Substitutions in a nanobody directed at a Caballeronia YCII-related protein

A lone leucine sits among the mostly acidic and polar side chains of a helical patch on the target, a YCII-related domain-containing protein from an unclassified Caballeronia. The binder is a 112-residue nanobody. All structures and outcomes described here come from computational predictions of the interface, and none is measured.

Target sequence: MLERTLRLLKPAHWADRVGLRLRAVLYRLKSPMYVIHLRYTGALAEIDDALDAHRLYLERQFDAGAFIIAGPQVPRDGGVILAAAMERDRLDAIIAEDPFSQQRLVHYDIIEFKATRLAPGLNLPPSP

Starting nanobody: EVQLVESGGGLVQAGGSLRLSCVASGITISSVGMAWYRQPPGNERDWVATIAKKKTAYADSVKGRFTVSRDNAKNTLYLQMNSLEPEDTATYYCWDFKNKIWGQGTLVTVSS

Modelled complex:
Amino acid sequence: MLERTLRLLKPAHWADRVGLRLRAVLYRLKSPMYVIHLRYTGALAEIDDALDAHRLYLERQFDAGAFIIAGPQVPRDGGVILAAAMERDRLDAIIAEDPFSQQRLVHYDIIEFKATRLAPGLNLPPSP
Amino acid sequence: EVQLVESGGGLVQAGGSLRLSCVASGITISSVGMAWYRQPPGNERDWVATIAKKKTAYADSVKGRFTVSRDNAKNTLYLQMNSLEPEDTATYYCWDFKNKIWGQGTLVTVSS
């Protein structure tokens, strides 16, 4: 009985729960995160011509862990990207690789924020 | 089986030019997104350029010097490299986004 009670109180079990709770409730990163709002400035035909290259760019950034969520606006006037925590210079370099940026098809509005809360059960990728 | 075979690498003087080729088999390159990557000695692979349909994108370090293109009739992807610098020394790989396949690579060495 005493040995079972001590096993339930072992630091490893407590540390795992604390670690999960800290990641879930007090999520705190050294670098800020970003919401990127893309606003179309080119004609829709020009946007459509570059869309496949843009989607492959997004795929690369998702695979690298730089982007977490992305999608088109409703109505289709632009898009939104949630970027992972990183240095601002790194984010700027990533945005410069976007075919939409290189072809001057969108304006980027960037909201920098501190991620202090995360829904339970979600995990964010590590910084790129 | 899908295969990508790079060629055209070699030793070139700084300021020189090279054209790399990536011959694809088992896929039709006109229907997929393709990219060039490079791996400098002792470093990780870095993205260089992407082509999808009629649009391209480039890493900042190669903009204005490198041009990606393809010849659909030959099922071949190209990378024209001009104004080469020693920092361009790397093994160059082509990448197929659909099938997630690398080529074997071709070594480019730029001497000063």
């Amino acid at each position: 009985m005493l040995e079972r009670t001590l096993r339930l109180l072992k630091p490893a079990h407590w540390a795992d729960r604390v670690g999960l709770r800290l990641r879930a409730v007090l999520y705190r990163l050294k670098s800020p995160m970003y919401v990127i709002h893309l606003r179309y400035t080119g004609a829709l035909a020009e946007i459509d011509d570059a869309l496949d290259a843009h989607r492959l760019y997004l795929e690369r950034q998702f695979d690298a862990g730089a982007f977490i969520i992305a999608g088109p606006q409703v109505p289709r006037d632009g898009g939104v990207i949630l970027a992972a925590a990183m240095e601002r210079d790194r984010l700027d370099a990533i945005i410069a690789e976007d075919p939409f940026s290189q072809q001057r098809l969108v304006h980027y509005d960037i909201i920098e924020f501190k991620a202090t809360r995360l829904a339970p059960g979600l995990n964010l990728p590590p910084s790129p | 089986e899908v295969q990508l075979v790079e060629s055209g690498g070699g030793l070139v003087q700084a300021g020189g030019s090279l054209r790399l080729s990536c011959v694809a088999s088992g896929i039709t390159i006109s229907s997929v997104g393709m990219a060039w990557y490079r791996q400098p000695p002792g470093n990780e692979r870095d993205w260089v350029a992407t082509i999808a349909k009629k649009k391209t994108a480039y890493a900042d370090s190669v903009k204005g010097r490198f041009t990606v293109s393809r010849d659909n009739a030959k099922n071949t992807l190209y990378l024209q490299m001009n104004s080469l610098e020693p920092e361009d020394t790397a093994t160059y790989y082509c990448w197929d986004f659909k099938n997630k396949i690398w080529g074997q690579g071709t070594l480019v060495t730029v001497s000063s």

Numbering is sequential along each chain and follows no antibody scheme. At the outset, the binder's CDR2 lies against target Asp49, Ala50, Asp52, Ala53, Pro99, Gln102 and Gln103, while CDR3 reaches the leucine, Leu56, and the nearby Glu59 and Arg60. Each round alters the template, meaning the best design so far, and is compared with it.

Round 1 makes A52I and Y58R in CDR2. Binder Ala52 rests against target Asp52 and Ala53, and Tyr58 forms a backbone hydrogen bond to target Gln102. We would expect this variant to bind much more weakly than the template. It has no reliable pose, so new contacts cannot be read. Arginine retains the bonding backbone, but exchanging a ring for a charge may unsettle the loop; neither substitution can be blamed alone.

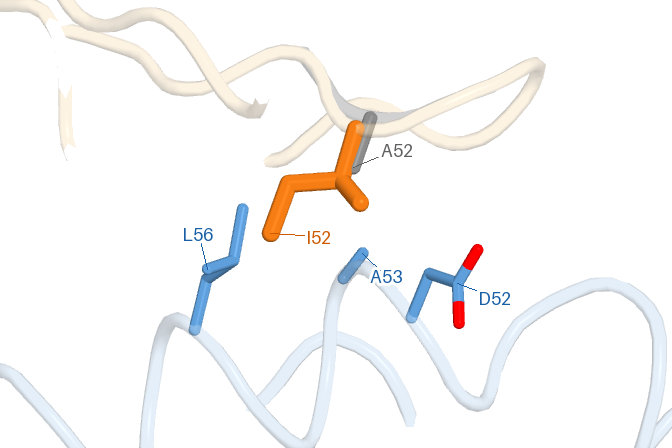
A52I overlaid on the template's pose near target Asp52, Ala53 and Leu56, with the old side chain gray, the new one orange and target residues blue. Each close-up shows one of several predicted models, with close polar atoms joined by dashes; the text follows the consensus of the predictions, so the two can differ.

Round 2 combines G33A in CDR1 with K53S. Binder Gly33 grazes target Leu56, and Lys53 forms a salt bridge with target Asp52. Carrying both, the binder is predicted to bind far worse than the template, and its placement is uncertain. Serine cannot supply the charge that suits this acidic stretch, and even an added methyl may crowd position 33.

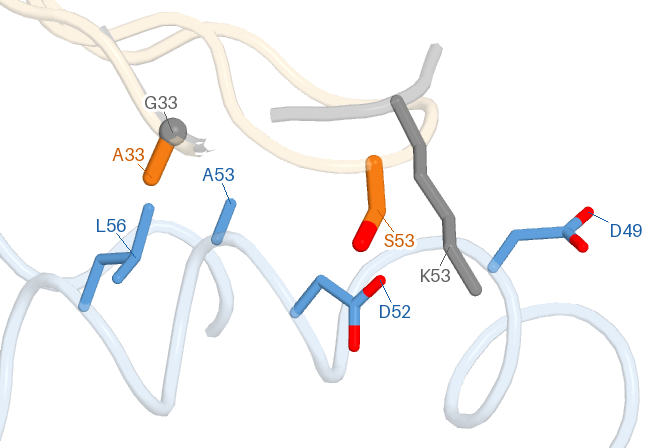
K53S and G33A overlaid on the template's pose, with target Asp49, Asp52, Ala53 and Leu56.

Round 3 tests S30G and T56A. Binder Ser30 has no persistent target contact, and Thr56 only brushes target Gln102 and Gln103. Relative to the template, the pair weakens the predicted association. No dependable pose emerges, and such marginal contacts do not explain the loss.

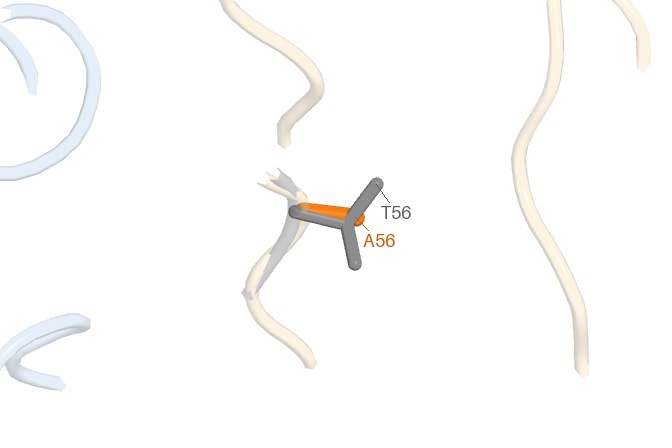
T56A overlaid on the template's pose, with no target residue close enough to draw.

Round 4 introduces K54S and K55Y. Binder Lys54 skims target Asp49, while Lys55 lies against target Asp49, Ala50 and Gln103, hydrogen bonding to the last. The predicted verdict is a severely impaired binder, without a settled pose. Removing two positive charges beside the aspartates may contribute, as may the bulk of a ring at position 55.

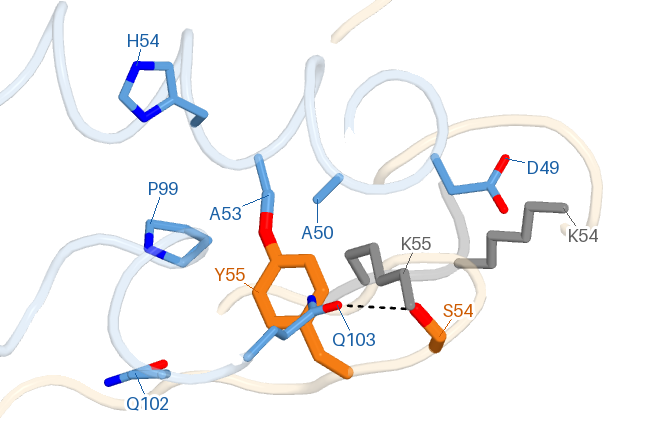
K55Y and K54S, with target residues including Asp49, Ala50 and Gln103.

Round 5 pairs A57M with F97S in CDR3. Binder Ala57 sits against target Pro99, and Phe97 covers target Leu56 and Arg60. Expected binding is far weaker than the template's, and the model cannot place the variant reliably. Methionine may be too long for the space beside the proline, while serine gives up a broad nonpolar surface.

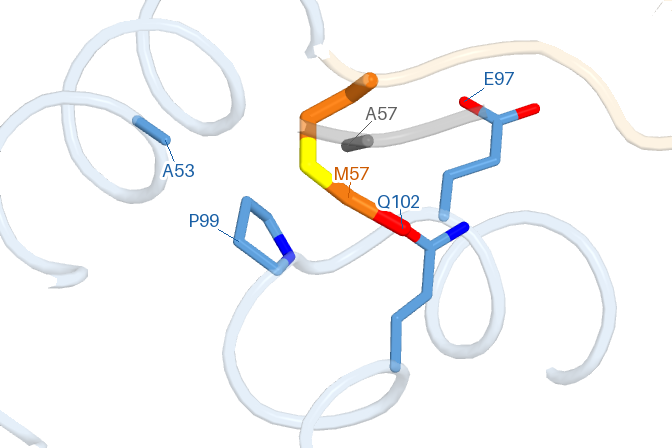
A57M, with target Ala53, Glu97, Pro99 and Gln102.

Round 6 makes G33P and K98R. Binder Gly33 lies at the edge of target Leu56, and Lys98 makes no lasting contact. With these substitutions, the binder is modelled to bind much worse than the template. The pose is unresolved. Since K98R keeps its charge, the likelier cause is proline restricting a backbone that glycine leaves flexible.

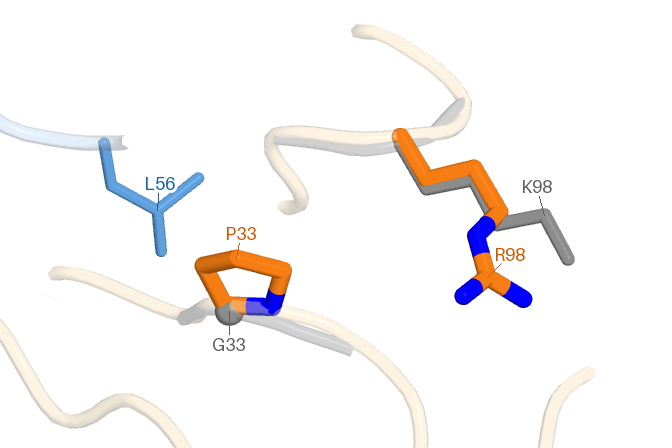
G33P and K98R overlaid on the template's pose, with target Leu56.

Round 7 tests A52K and Y58N, replacing the alanine beside target Asp52 and Ala53 and the tyrosine whose backbone bonds to target Gln102. The pair sharply weakens the computed association and leaves no trustworthy pose. Lysine might complement the aspartate, but any benefit could be outweighed by its length or by loss of the ring at position 58.

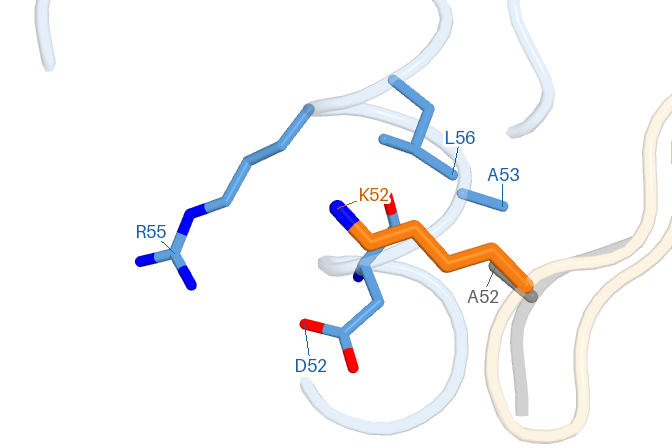
A52K overlaid on the template's pose, with target Asp52, Ala53, Arg55 and Leu56.

Round 8 introduces A52D and T56Y. Binder Ala52 faces target Asp52 and Ala53, and Thr56 lightly meets the two target glutamines. The prediction is a greatly impaired binder whose position is undetermined. A carboxylate facing Asp52 would plausibly be repelled, although the added tyrosine could also matter.

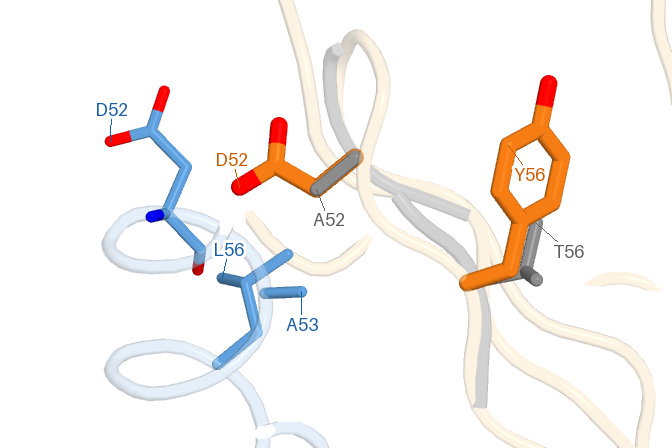
A52D and T56Y overlaid on the template's pose, with target Asp52, Ala53 and Leu56.

Round 9 combines A52I with F97D, changing the binder's contacts with target Asp52 and Ala53 and with target Leu56 and Arg60, respectively. We would expect binding on par with the template's, and the starting design stays in place. Binder Ile52 keeps alanine's partners and also reaches Leu56. Asp97 still touches Leu56, but loses Arg60 and sits near the like charge of target Glu59. Extra packing may offset that penalty. Isoleucine can evidently fit at position 52, which points toward Y58R as the difficulty in round 1.

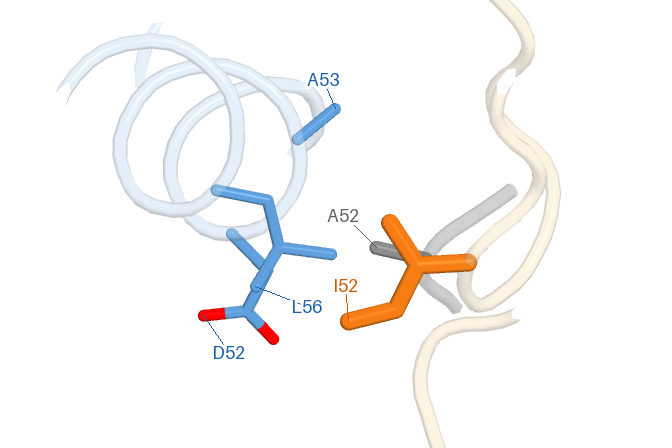
A52I, with target Asp52, Ala53 and Leu56.

Round 10 makes A52L and K55P. Binder Ala52 adjoins target Asp52 and Ala53, and Lys55 spans target Asp49, Ala50 and Gln103. Carrying these, the binder is predicted to bind far worse than the template, with no credible pose. Proline may distort CDR2, and leucine, which branches differently from isoleucine, need not fit as that residue does.

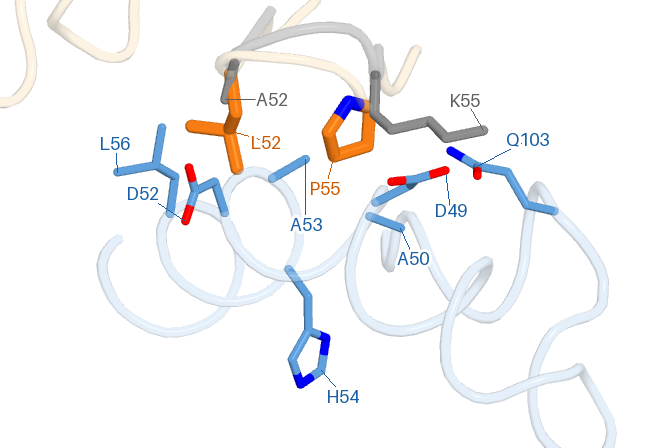
K55P and A52L overlaid on the template's pose, with target residues including Asp49, Ala50, Asp52 and Ala53.

Round 11 pairs S31N with G33P. Binder Ser31 has no stable contact, and Gly33 only just reaches target Leu56. The substitutions greatly weaken the modelled association, and the pose is again uncertain. Proline is the change shared with round 6, strengthening the inference that position 33 tolerates it poorly.

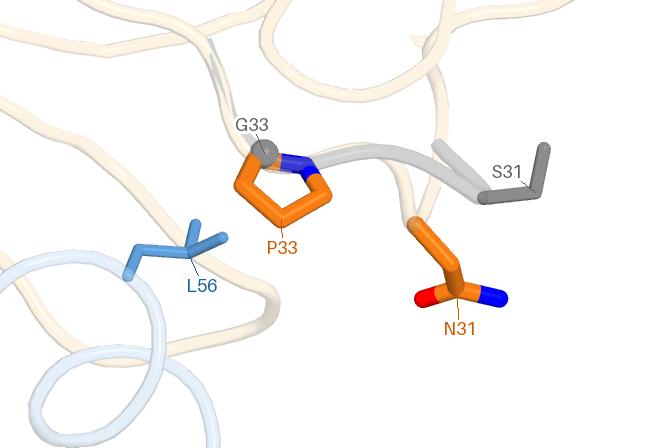
G33P and S31N overlaid on the template's pose, with target Leu56.

Round 12 tests T56N and Y58F. Binder Thr56 brushes target Gln102 and Gln103, and the Tyr58 backbone bonds to Gln102. The predicted verdict is an improved binder, and this variant becomes the template. Phe58 keeps the backbone bond, while Asn56 grazes only Gln103. Elsewhere, binder Lys53 trades its salt bridge with target Asp52 for a backbone hydrogen bond, Lys55 loses its bond to Gln103, and Phe97 gains contact with target Glu59. A small reseating of the binder may underlie the gain, which cannot be assigned to either substitution.

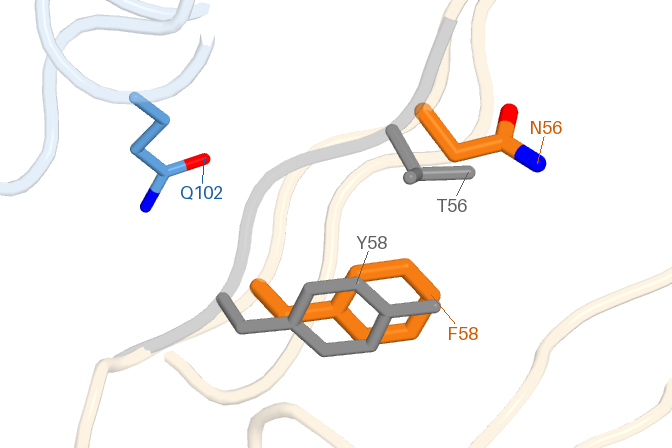
Y58F and T56N, with target Gln102.

Round 13 introduces K53R and K55I. Binder Lys53 now contacts target Asp52 and bonds to it through the backbone, and Lys55 lies along target Asp49 and Ala50. Expected binding is far stronger than the template's, so both substitutions are carried forward. Arg53 retains the backbone bond and adds a hydrogen bond to the backbone of target Asp48. Ile55 nestles against target Ala50 and Gln103. Arginine's reach and extra donors, together with a compact hydrophobe against the alanine, probably suit this surface, though their shares are not separated.

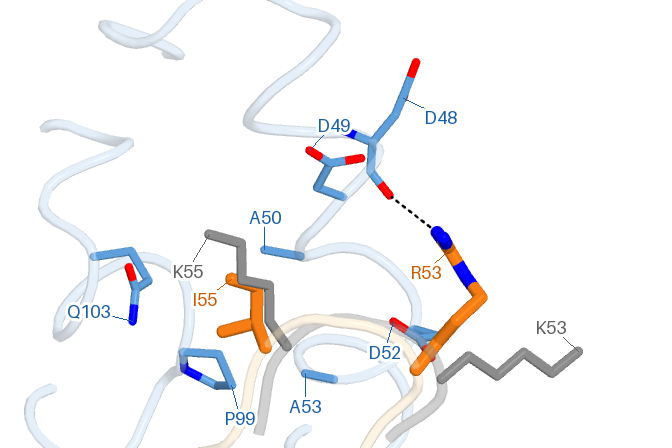
K55I and K53R, with target residues including Asp48, Ala50, Asp52 and Gln103.

Round 14 combines A52M with F58G. Binder Ala52 still abuts target Asp52 and Ala53, and Phe58 supplies the backbone bond to target Gln102. This variant is computed to bind much worse than the new template and has no well-defined pose. Glycine may loosen the backbone that makes the bond, and methionine may overfill position 52. Every variant lacking a ring at position 58 has fared badly, but each also alters position 52.

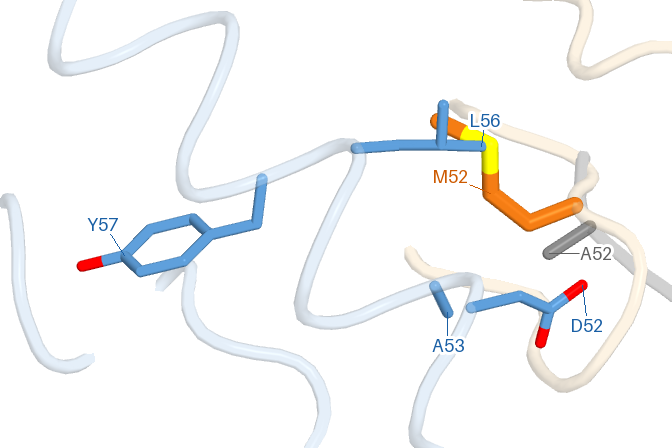
A52M overlaid on the template's pose, with target Asp52, Ala53, Leu56 and Tyr57.

Round 15 makes I55F and F97M. Binder Ile55 touches target Ala50 and Gln103, and Phe97 spans target Leu56, Glu59 and Arg60. Together the substitutions markedly weaken the predicted association. Phe55 additionally reaches target Asp49, but Met97 retains only Leu56, and binder Ala57 loses target Pro99. The larger ring may lever CDR2 away while methionine covers less of the helix.

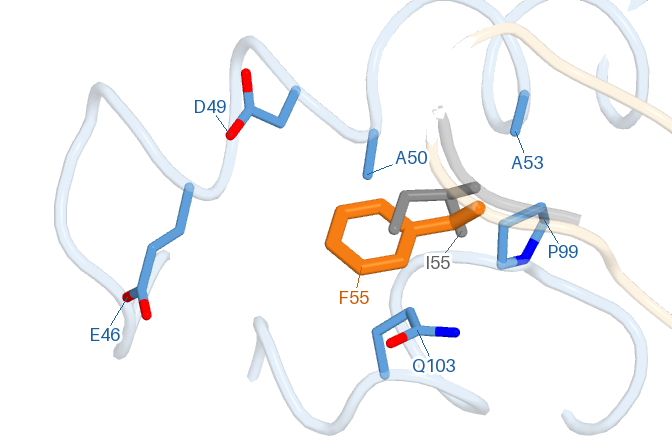
I55F, with target residues including Asp49, Ala50, Pro99 and Gln103.

Round 16 tests T50A and F97S. Binder Thr50 leans on target Leu56, which Phe97 also contacts along with Glu59 and Arg60. The prediction is an impaired binder. Ala50 has no consistent contact, and Ser97 merely skims Leu56 and Glu59. Binder Arg53 gains a salt bridge with target Asp52, and Ile55 reaches target Ala53, but these apparently do not compensate for uncovering the leucine.

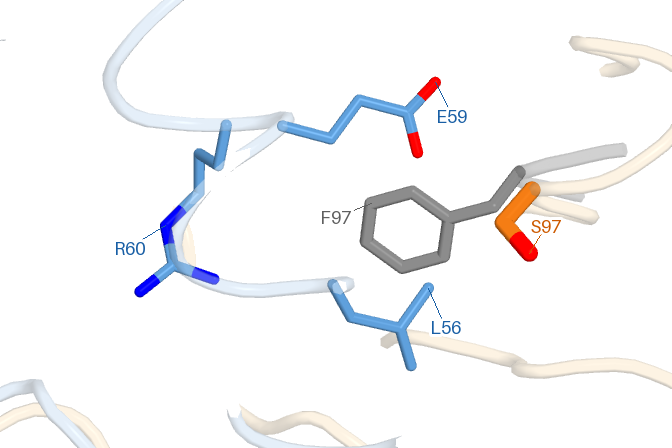
F97S, with target Leu56, Glu59 and Arg60.

Round 17 pairs A57S with F58Y. Binder Ala57 rests on target Pro99, and the Phe58 backbone bonds to target Gln102. We would expect binding much like the template's, and the template is retained. Both contacts survive, and binder Ile55 additionally touches target Ala53. Either position seems able to accommodate a hydroxyl, unless the two effects cancel.

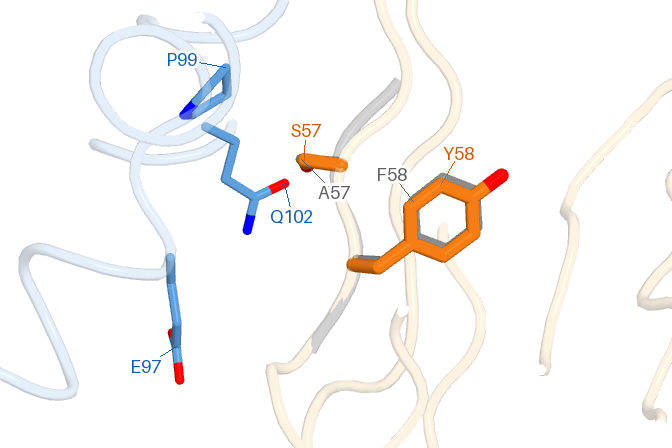
A57S and F58Y, with target Glu97, Pro99 and Gln102.

The best design overall is the round 13 variant, carrying K53R, K55I, T56N and Y58F. It has a confidently modelled interface and is predicted to bind far better than the starting nanobody.

Final nanobody: EVQLVESGGGLVQAGGSLRLSCVASGITISSVGMAWYRQPPGNERDWVATIARKINAFADSVKGRFTVSRDNAKNTLYLQMNSLEPEDTATYYCWDFKNKIWGQGTLVTVSS

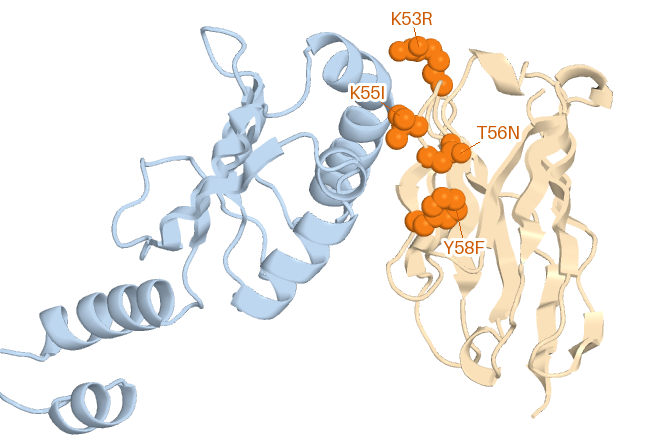
The final complex, with the target pale blue, the binder pale orange and the side chains that differ from the start as orange spheres.

The predictions favor a binder that meets this target's acidic residues with basic side chains and covers the nonpolar spots between them. CDR2 carries much of the interface. Arg53 bonds to target Asp48 and Asp52, Lys54 forms a salt bridge with target Asp49, and Ile55 provides a branched hydrophobe against target Ala50 and Gln103. Position 57 suits alanine or serine beside target Pro99. Position 58 is best kept aromatic, with its backbone bonded to target Gln102, and Asn56 accompanies Phe58 in the best design. Position 52 accepts alanine and, in one context, isoleucine.

Target Leu56 is best covered by binder Thr50 and Phe97, with Lys100 pairing with the neighboring target Glu59. The framework completes the contact through Trp47, against target Arg60 and Glu97, and Lys63, against target Gln102; these two and Lys100 are never varied. The predictions disfavor replacing binder Gly33, especially with proline, placing proline or a ring at position 55, putting charge or a long flexible chain at position 52, lengthening residue 57, and stripping the cover from Leu56. Because every round changes two residues, these preferences remain inferences from pairs.